The starting design was a 94-residue helical minibinder, set with its first two helices against an acyl carrier protein from unclassified Sorangiineae. All structures and binding outcomes here came from computational prediction, and none was measured in an assay.

Target: MITRDDILRLFIAAEIHVTGSELDDHAPLAQQGLDSLDMANLLFQLEQSYQFSISPTEASRLRTLQDMIDCASARTAGRAANAR

Starting binder: SDLEEILDELREEARRLFRELKRKRERAKREGKPDPELDRIIDDLTIATYVAYNIGKEKYEEAIAGKVSEEVVEIYISIVKSLFKILRELAKLI

Computed backbone of the complex, before any changes:
Amino acid sequence: MITRDDILRLFIAAEIHVTGSELDDHAPLAQQGLDSLDMANLLFQLEQSYQFSISPTEASRLRTLQDMIDCASARTAGRAANAR
Amino acid sequence: SDLEEILDELREEARRLFRELKRKRERAKREGKPDPELDRIIDDLTIATYVAYNIGKEKYEEAIAGKVSEEVVEIYISIVKSLFKILRELAKLI
């Protein structure tokens, strides 16, 4: 299960200087201090850390911290469940 | 394949370019010299670059499945490279 803290560690790798404790998990990150440069880098980090590709449609729906947690969790859970 | 390696290199180049642009934007803000119109243009082109790259990856997967020509992938690679050139010129204005 991918946690909130797991995703927040990606902020460090993406050089995003927003304090995770001040984020609303369900509000758009673009309204909480992340610009398009931050979002693009965060999505690159998400893809790299969890070894999946984000489609253009999927990327358009990844707007909140919770969206990213859910996306990473679903991708890792799906891989683990289908590994046999 | 050569196209997959090129796409991987574009991803890393995009990541470095976006980080450089972000650092410059933050410096301009700290110096009291924000440029909202330039920021908006850069943000729009950043979105376009990310989208074009992801479409290129999608078309690559379709190409190895035999559904599209590799020429389509090469077109998106060219689009991304052109967007990089524009963004690098804009970086000089920050």

Binder F18 and Y50 lay over a hydrophobic patch formed by target L37, A40, L43 and F44, with several other binder side chains gathered around F44. At one edge, binder K22 and R25 met the acidic patch at target D35 and D38. At the other, binder N54 reached target P56.

## Variant 1: D43L

Binder D43, on helix 2, rested against target S36, close to the like charge of target D35. The D43L variant showed poorer predicted binding. The leucine packed on target D35 and L37 and made a backbone hydrogen bond to S36, but binder K22 stopped packing on D35 and L37, and binder I42 lost L37. Disturbing those neighbors may have cost more than removing the repulsion saved.

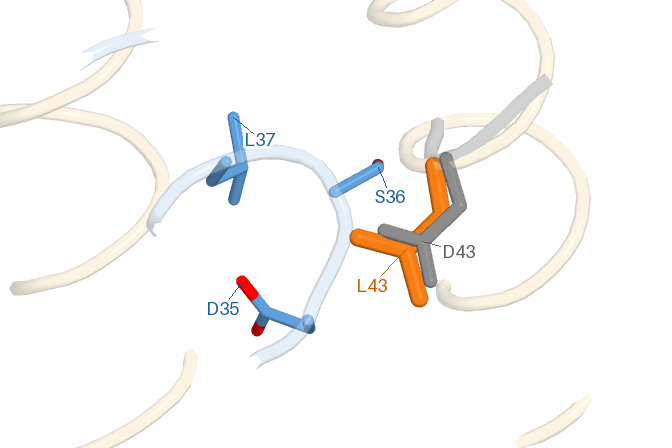
D43L beside target D35, S36 and L37, with the old side chain gray, the new one orange and target residues blue. In every panel, a dashed line is a polar contact in that particular model; the text goes by what most predictions agree on, which may be fewer bonds.

## Variant 2: I47Y

Binder I47, a turn further along, also packed on target S36. The call for I47Y was that predicted binding went down. The tyrosine left S36 and only grazed target S60, while binder I42 lost L37. The ring was probably too large for the spot beside the serine.

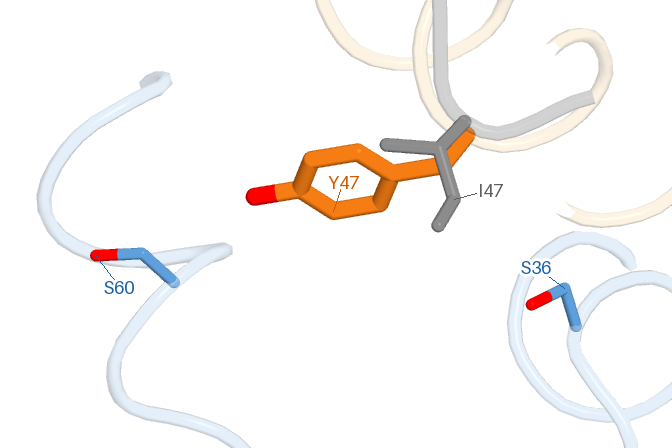
I47Y with target S36 and S60.

## Variant 3: I47D

This time the isoleucine against target S36 became aspartate. I47D came out as probably tighter and became the incumbent. D47 hydrogen-bonded to S36, suggesting that the serine hydroxyl preferred a small polar partner. Binder R11 and R19 also gained hydrogen bonds to the target backbone at F44 and A13, although R19 stopped packing on target E15 and I42 lost L37.

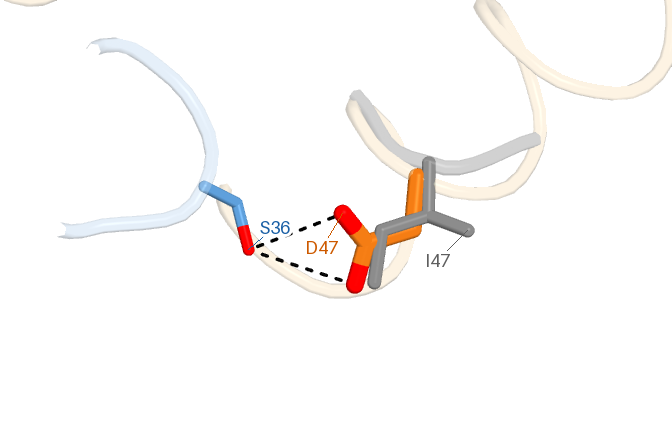
I47D with target S36.

## Variant 4: R11E

Binder R11, on helix 1, packed on target F44 and hydrogen-bonded to its backbone. The predicted verdict on R11E was inconsequential, so the incumbent stayed. The glutamate kept the packing but lost the hydrogen bond and sat near the like charge of target E47. Apparently neither the bond nor the charge counted for much here.

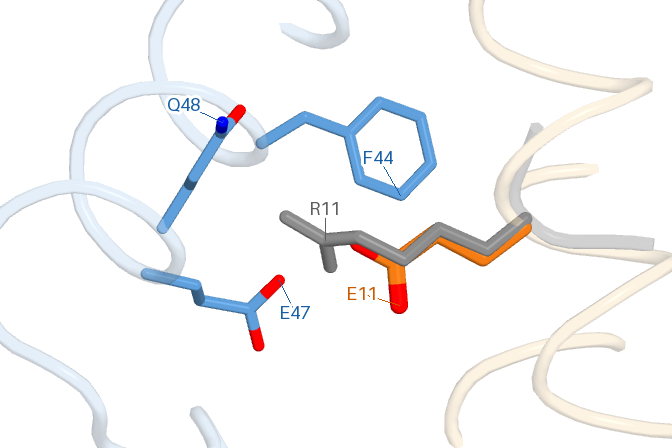
R11E with target F44, E47 and Q48.

## Variant 5: R11K/R15Y/R25D/T46S

Binder R11 and R15 both lay on target F44, with R15 also hydrogen-bonding to Q48. Binder R25 formed a salt bridge with target D35, and T46 packed on target S36 and L37. This variant showed far poorer predicted binding, and the model could not place it reliably. Facing D35 with another acid was a plausible problem, but no substitution could be blamed individually.

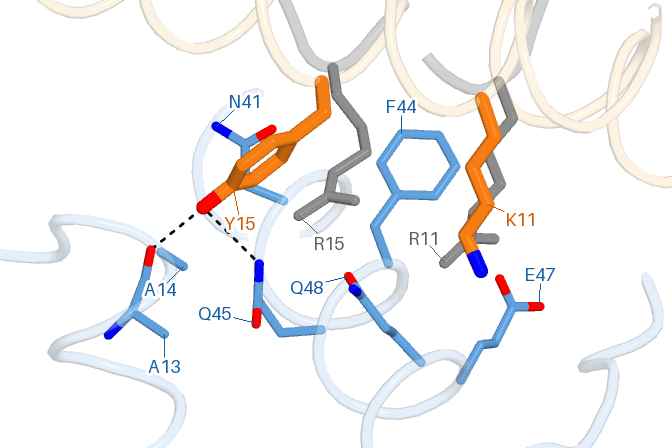
R15Y and R11K near target F44, Q45, E47 and Q48.

## Variant 6: R15Q

Here binder R15, which touched target F44 and Q48, was changed alone. Predicted binding went up, and R15Q was carried forward. Glutamine kept both the F44 packing and the Q48 hydrogen bond. Binder Y50 regained packing on target A40, while R11 lost its backbone hydrogen bond. The shorter, neutral side chain may have let the hydrophobic faces settle together better.

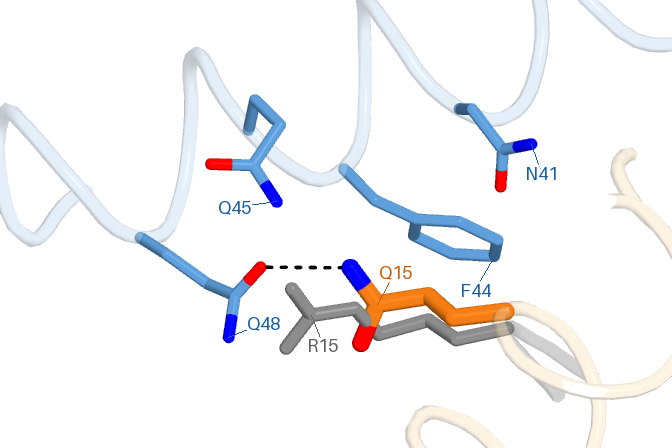
R15Q with target N41, F44, Q45 and Q48.

## Variant 7: R11N/D43N/K57F/E58T

Binder R11 packed on target F44, D43 on S36 and E58 on P56, while K57 just brushed target S53. The combination was flagged as probably much looser than the incumbent. N11 hydrogen-bonded to the F44 backbone, N43 stayed on S36, F57 packed on S53 and T58 only skimmed S55. Binder E12 and Q15 gained hydrogen bonds too, but K22 stopped packing on target D35 and D38, and T46 came off S36. Loosening that edge may have outweighed the gains.

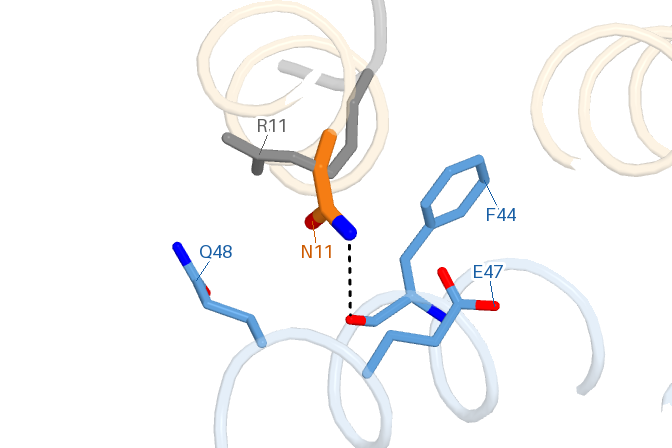
R11N with target F44, E47 and Q48.

## Variant 8: R19M/R25D/E58I/E61T

Binder R19 touched target E15 and the A13 backbone, R25 paired with target D35, and E58 lay on target P56. Binder E61 had no consistent partner. The predicted verdict was strongly detrimental, with no trustworthy pose. R25D was again a suspect, though again it had not been tested alone.

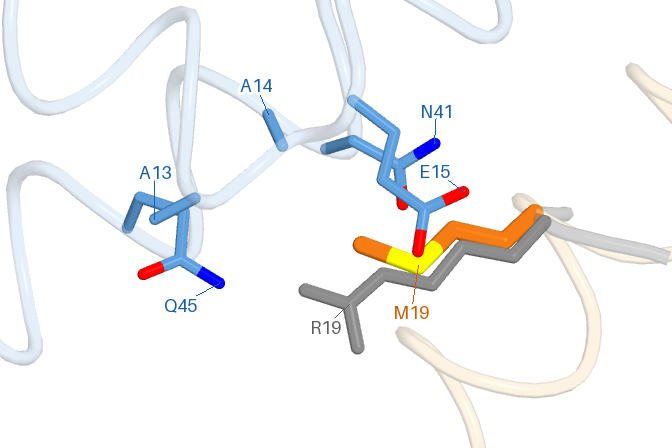
R19M near target A13, A14 and E15.

## Variant 9: K22N

Binder K22, on helix 1, packed on target D35, L37 and D38 and formed salt bridges with both aspartates. The K22N variant showed far poorer predicted binding, and no dependable pose emerged. Asparagine has neither lysine's reach nor its charge, so this substitution probably removed an anchor for the whole interface.

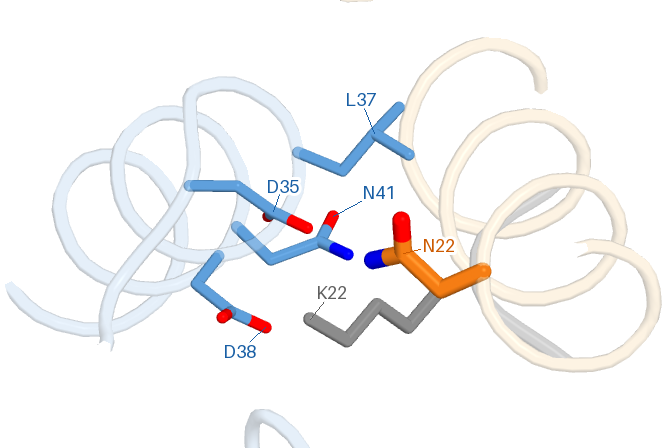
K22N laid onto the earlier design's pose, with target D35, L37, D38 and N41.

## Variant 10: D39N/N54Q/I55T/L83G

Binder N54 and I55, on helix 2, packed on target P56, while binder D39 and L83 made no lasting target contact. The call was that predicted binding went up, and the whole set joined the incumbent. Q54 kept P56 and added a hydrogen bond to target E47. Binder K57 gained a salt bridge to E47 and a hydrogen bond to target S53. T55 hardly met P56, and N39 and G83 stayed out of contact. Glutamine's extra reach was an appealing explanation, but no variant isolated it.

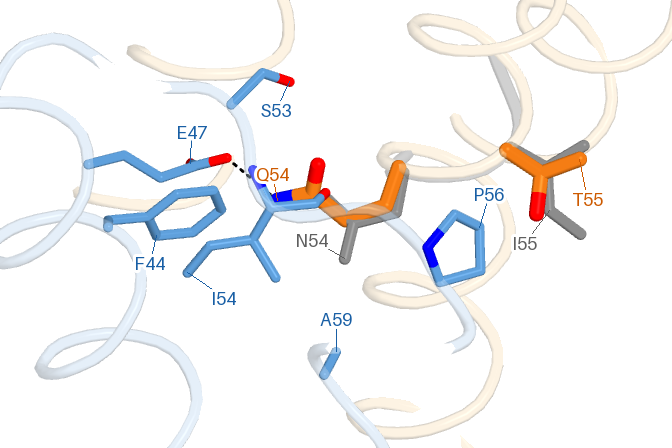
N54Q and I55T near target E47, S53 and P56.

## Variant 11: D43L

In the new incumbent, binder D43 still sat against target S36 and near D35. D43L was flagged as probably looser. The leucine packed on target D35, S36 and L37, with a backbone hydrogen bond to S36, while binder K22 lost its packing on D35, L37 and D38. As before, the leucine seemed to gain its contacts at the lysine's expense.

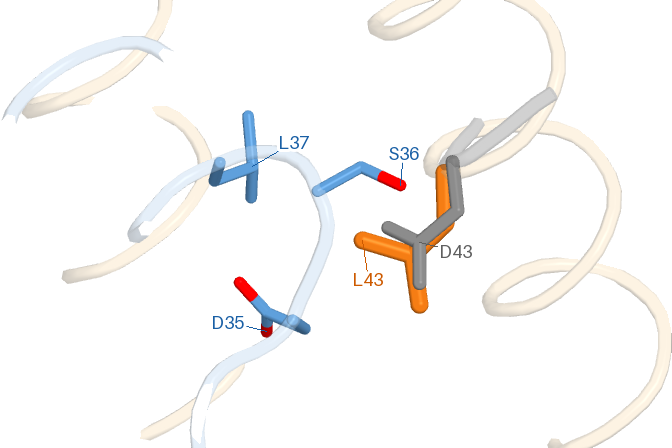
D43L with target D35, S36 and L37.

## Variant 12: Q15D/L21I/K22S/Y50F

Binder Q15 touched target F44 and Q48, L21 lay on L37, K22 bridged D35 and D38, and Y50 covered A40, L43 and F44. The predicted verdict was strongly detrimental. I21 and F50 kept the packing of the residues they replaced, and binder R25 picked up L37, but D15 and S22 were left with only glancing contacts. Losing the K22 salt bridges was the likeliest cause, with the lost Q48 hydrogen bond possibly adding to it.

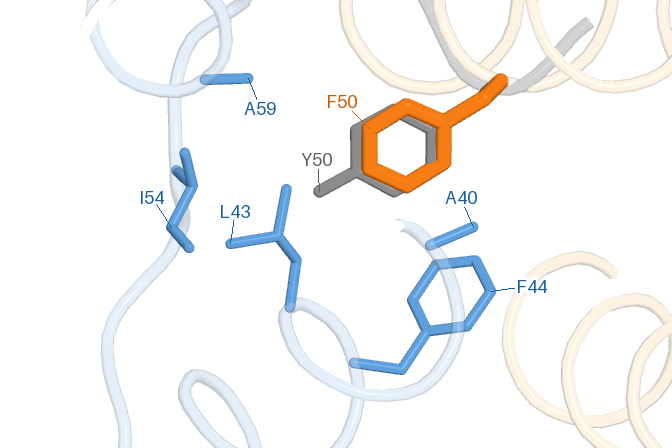
Y50F with target A40, L43 and F44.

## Variant 13: Y53W

Binder Y53, on helix 2, packed on target F44. The Y53W variant showed poorer predicted binding. Tryptophan still reached F44, but the salt bridge from binder K57 to target E47 disappeared. The larger ring may have crowded that pair without adding useful packing.

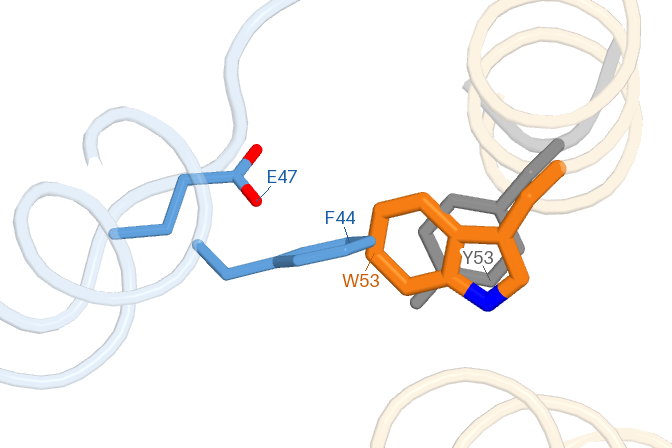
Y53W with target F44 and E47.

## Variant 14: R16E

Binder R16, on helix 1, had no regular contact with the target. For R16E, predicted binding was flat, and the incumbent was kept. The glutamate made no regular contact either, which probably explained why reversing the charge mattered so little.

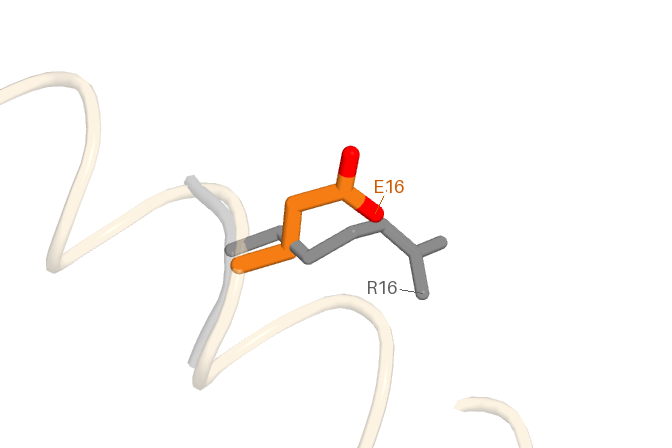
R16E, with no target residue close enough to be drawn.

## Variant 15: A14L/F18Y/T46E/Q54R

Binder A14 packed on target F44, F18 on L37, A40 and F44, and T46 on S36 and L37, while Q54 touched target E47 and P56. This set came out as probably far looser than the incumbent, with no credible placement. Extra bulk or polarity over the hydrophobic patch could have prevented a close fit, but the individual effects could not be separated.

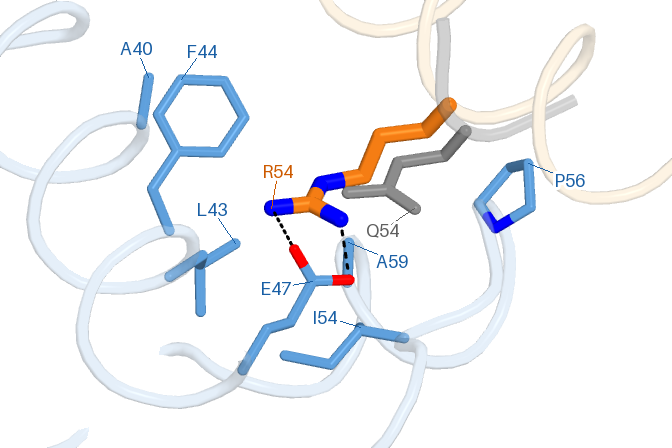
Q54R near target F44, E47 and P56.

## Variant 16: D43I

Binder D43, next to target S36 and D35, was now replaced by a beta-branched side chain. The predicted verdict on D43I was strongly detrimental. Isoleucine packed on target D35, S36 and L37, but binder K22 lost its packing on D35 and L37 and also its D35 salt bridge. Every replacement of D43 had come with lost K22 contacts, suggesting that the aspartate helped keep the lysine in position.

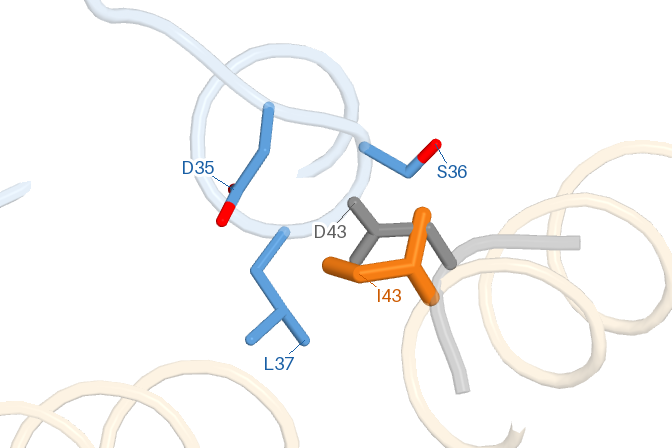
D43I with target D35, S36 and L37.

## Variant 17: K22L

Leucine replaced binder K22, which had spanned target D35, L37 and D38. The K22L variant showed far poorer predicted binding. It kept only the L37 packing and lost the salt bridges. Together with K22N, this suggested that the site needed a long, positively charged side chain, and that hydrophobic contact could not substitute.

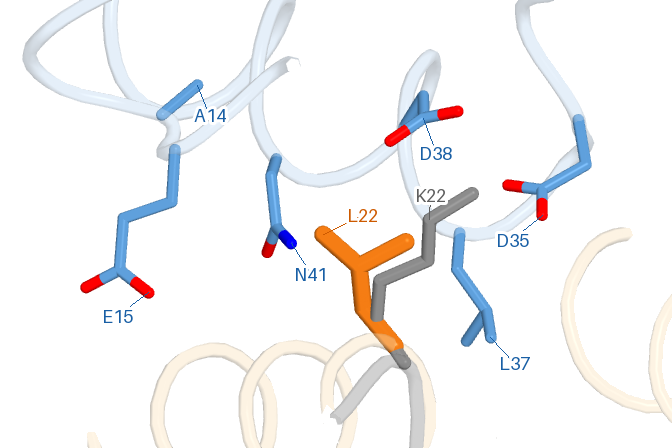
K22L with target D35, L37 and D38.

## Variant 18: R25Y

Binder R25, a turn beyond K22, formed a salt bridge with target D35. The call for R25Y was that predicted binding went down. Tyrosine packed on target L37 instead. Binder D43 gained a backbone hydrogen bond to target S36, but D47 lost its own bond to that serine. The added packing apparently did not repay the lost polar contacts.

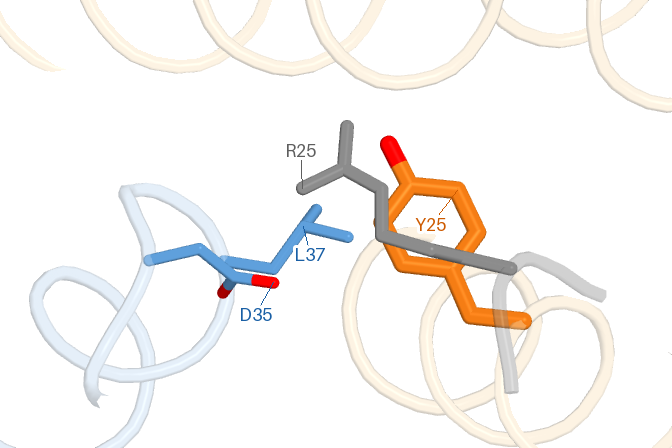
R25Y with target D35 and L37.

## Variant 19: Q15H

Binder Q15 packed on target F44 and hydrogen-bonded to Q48. Q15H was flagged as probably looser than the incumbent. Histidine packed on target F44 and Q45 but dropped the Q48 bond, and binder Y50 came off target A40. New contacts from binder R11 to target F44 and E47, and from E26 to target H17, did not compensate. The Y50–A40 contact had returned with R15Q and vanished here, hinting that position 15 influenced how the central patch seated.

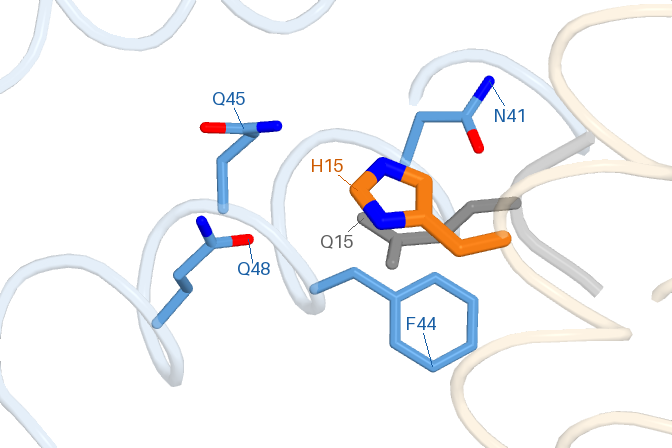
Q15H with target F44, Q45 and Q48.

## The final design and what the target favored

The best design was variant 10, carrying R15Q/D39N/I47D/N54Q/I55T/L83G. It had a confidently modelled interface and was predicted to bind far better than the start.

Final binder: SDLEEILDELREEAQRLFRELKRKRERAKREGKPDPELNRIIDDLTDATYVAYQTGKEKYEEAIAGKVSEEVVEIYISIVKSGFKILRELAKLI

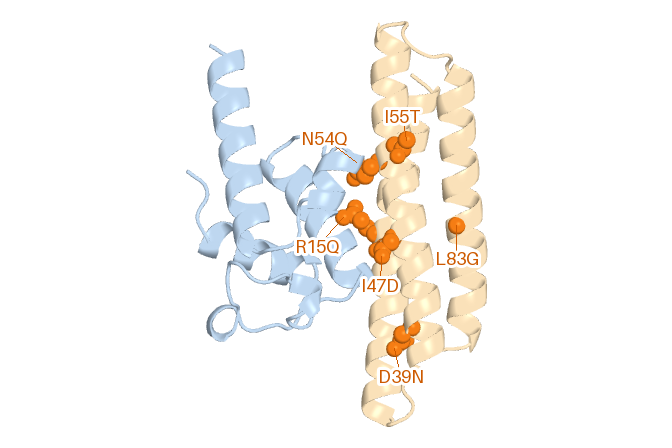
The final complex, with the target pale blue, the binder pale orange and the side chains that differ from the start as orange spheres.

The predictions favored a hydrophobic center with well-matched polar edges. Binder F18 and Y50 covered target L37, A40, L43 and F44, supported by A14, L21, T46 and Y53, although of these only Y53 was changed alone. The clearest preference was for positive charge facing target D35 and D38, above all from binder K22 and also from R25.

Elsewhere on the binder, the predictions favored aspartate at 47 to accept a hydrogen bond from target S36, and glutamine at 15 to meet F44 and Q48. Q54 and K57 engaged target E47, though that gain came from a group of substitutions. Positions 11 and 16 tolerated charge reversal.

The predictions argued against shortening or neutralizing K22, and against larger or ring-shaped replacements such as Y25, Y47, W53 and H15. They also disfavored hydrophobic residues at 43, where an apparent charge clash was better left alone than removed at the cost of K22's contacts.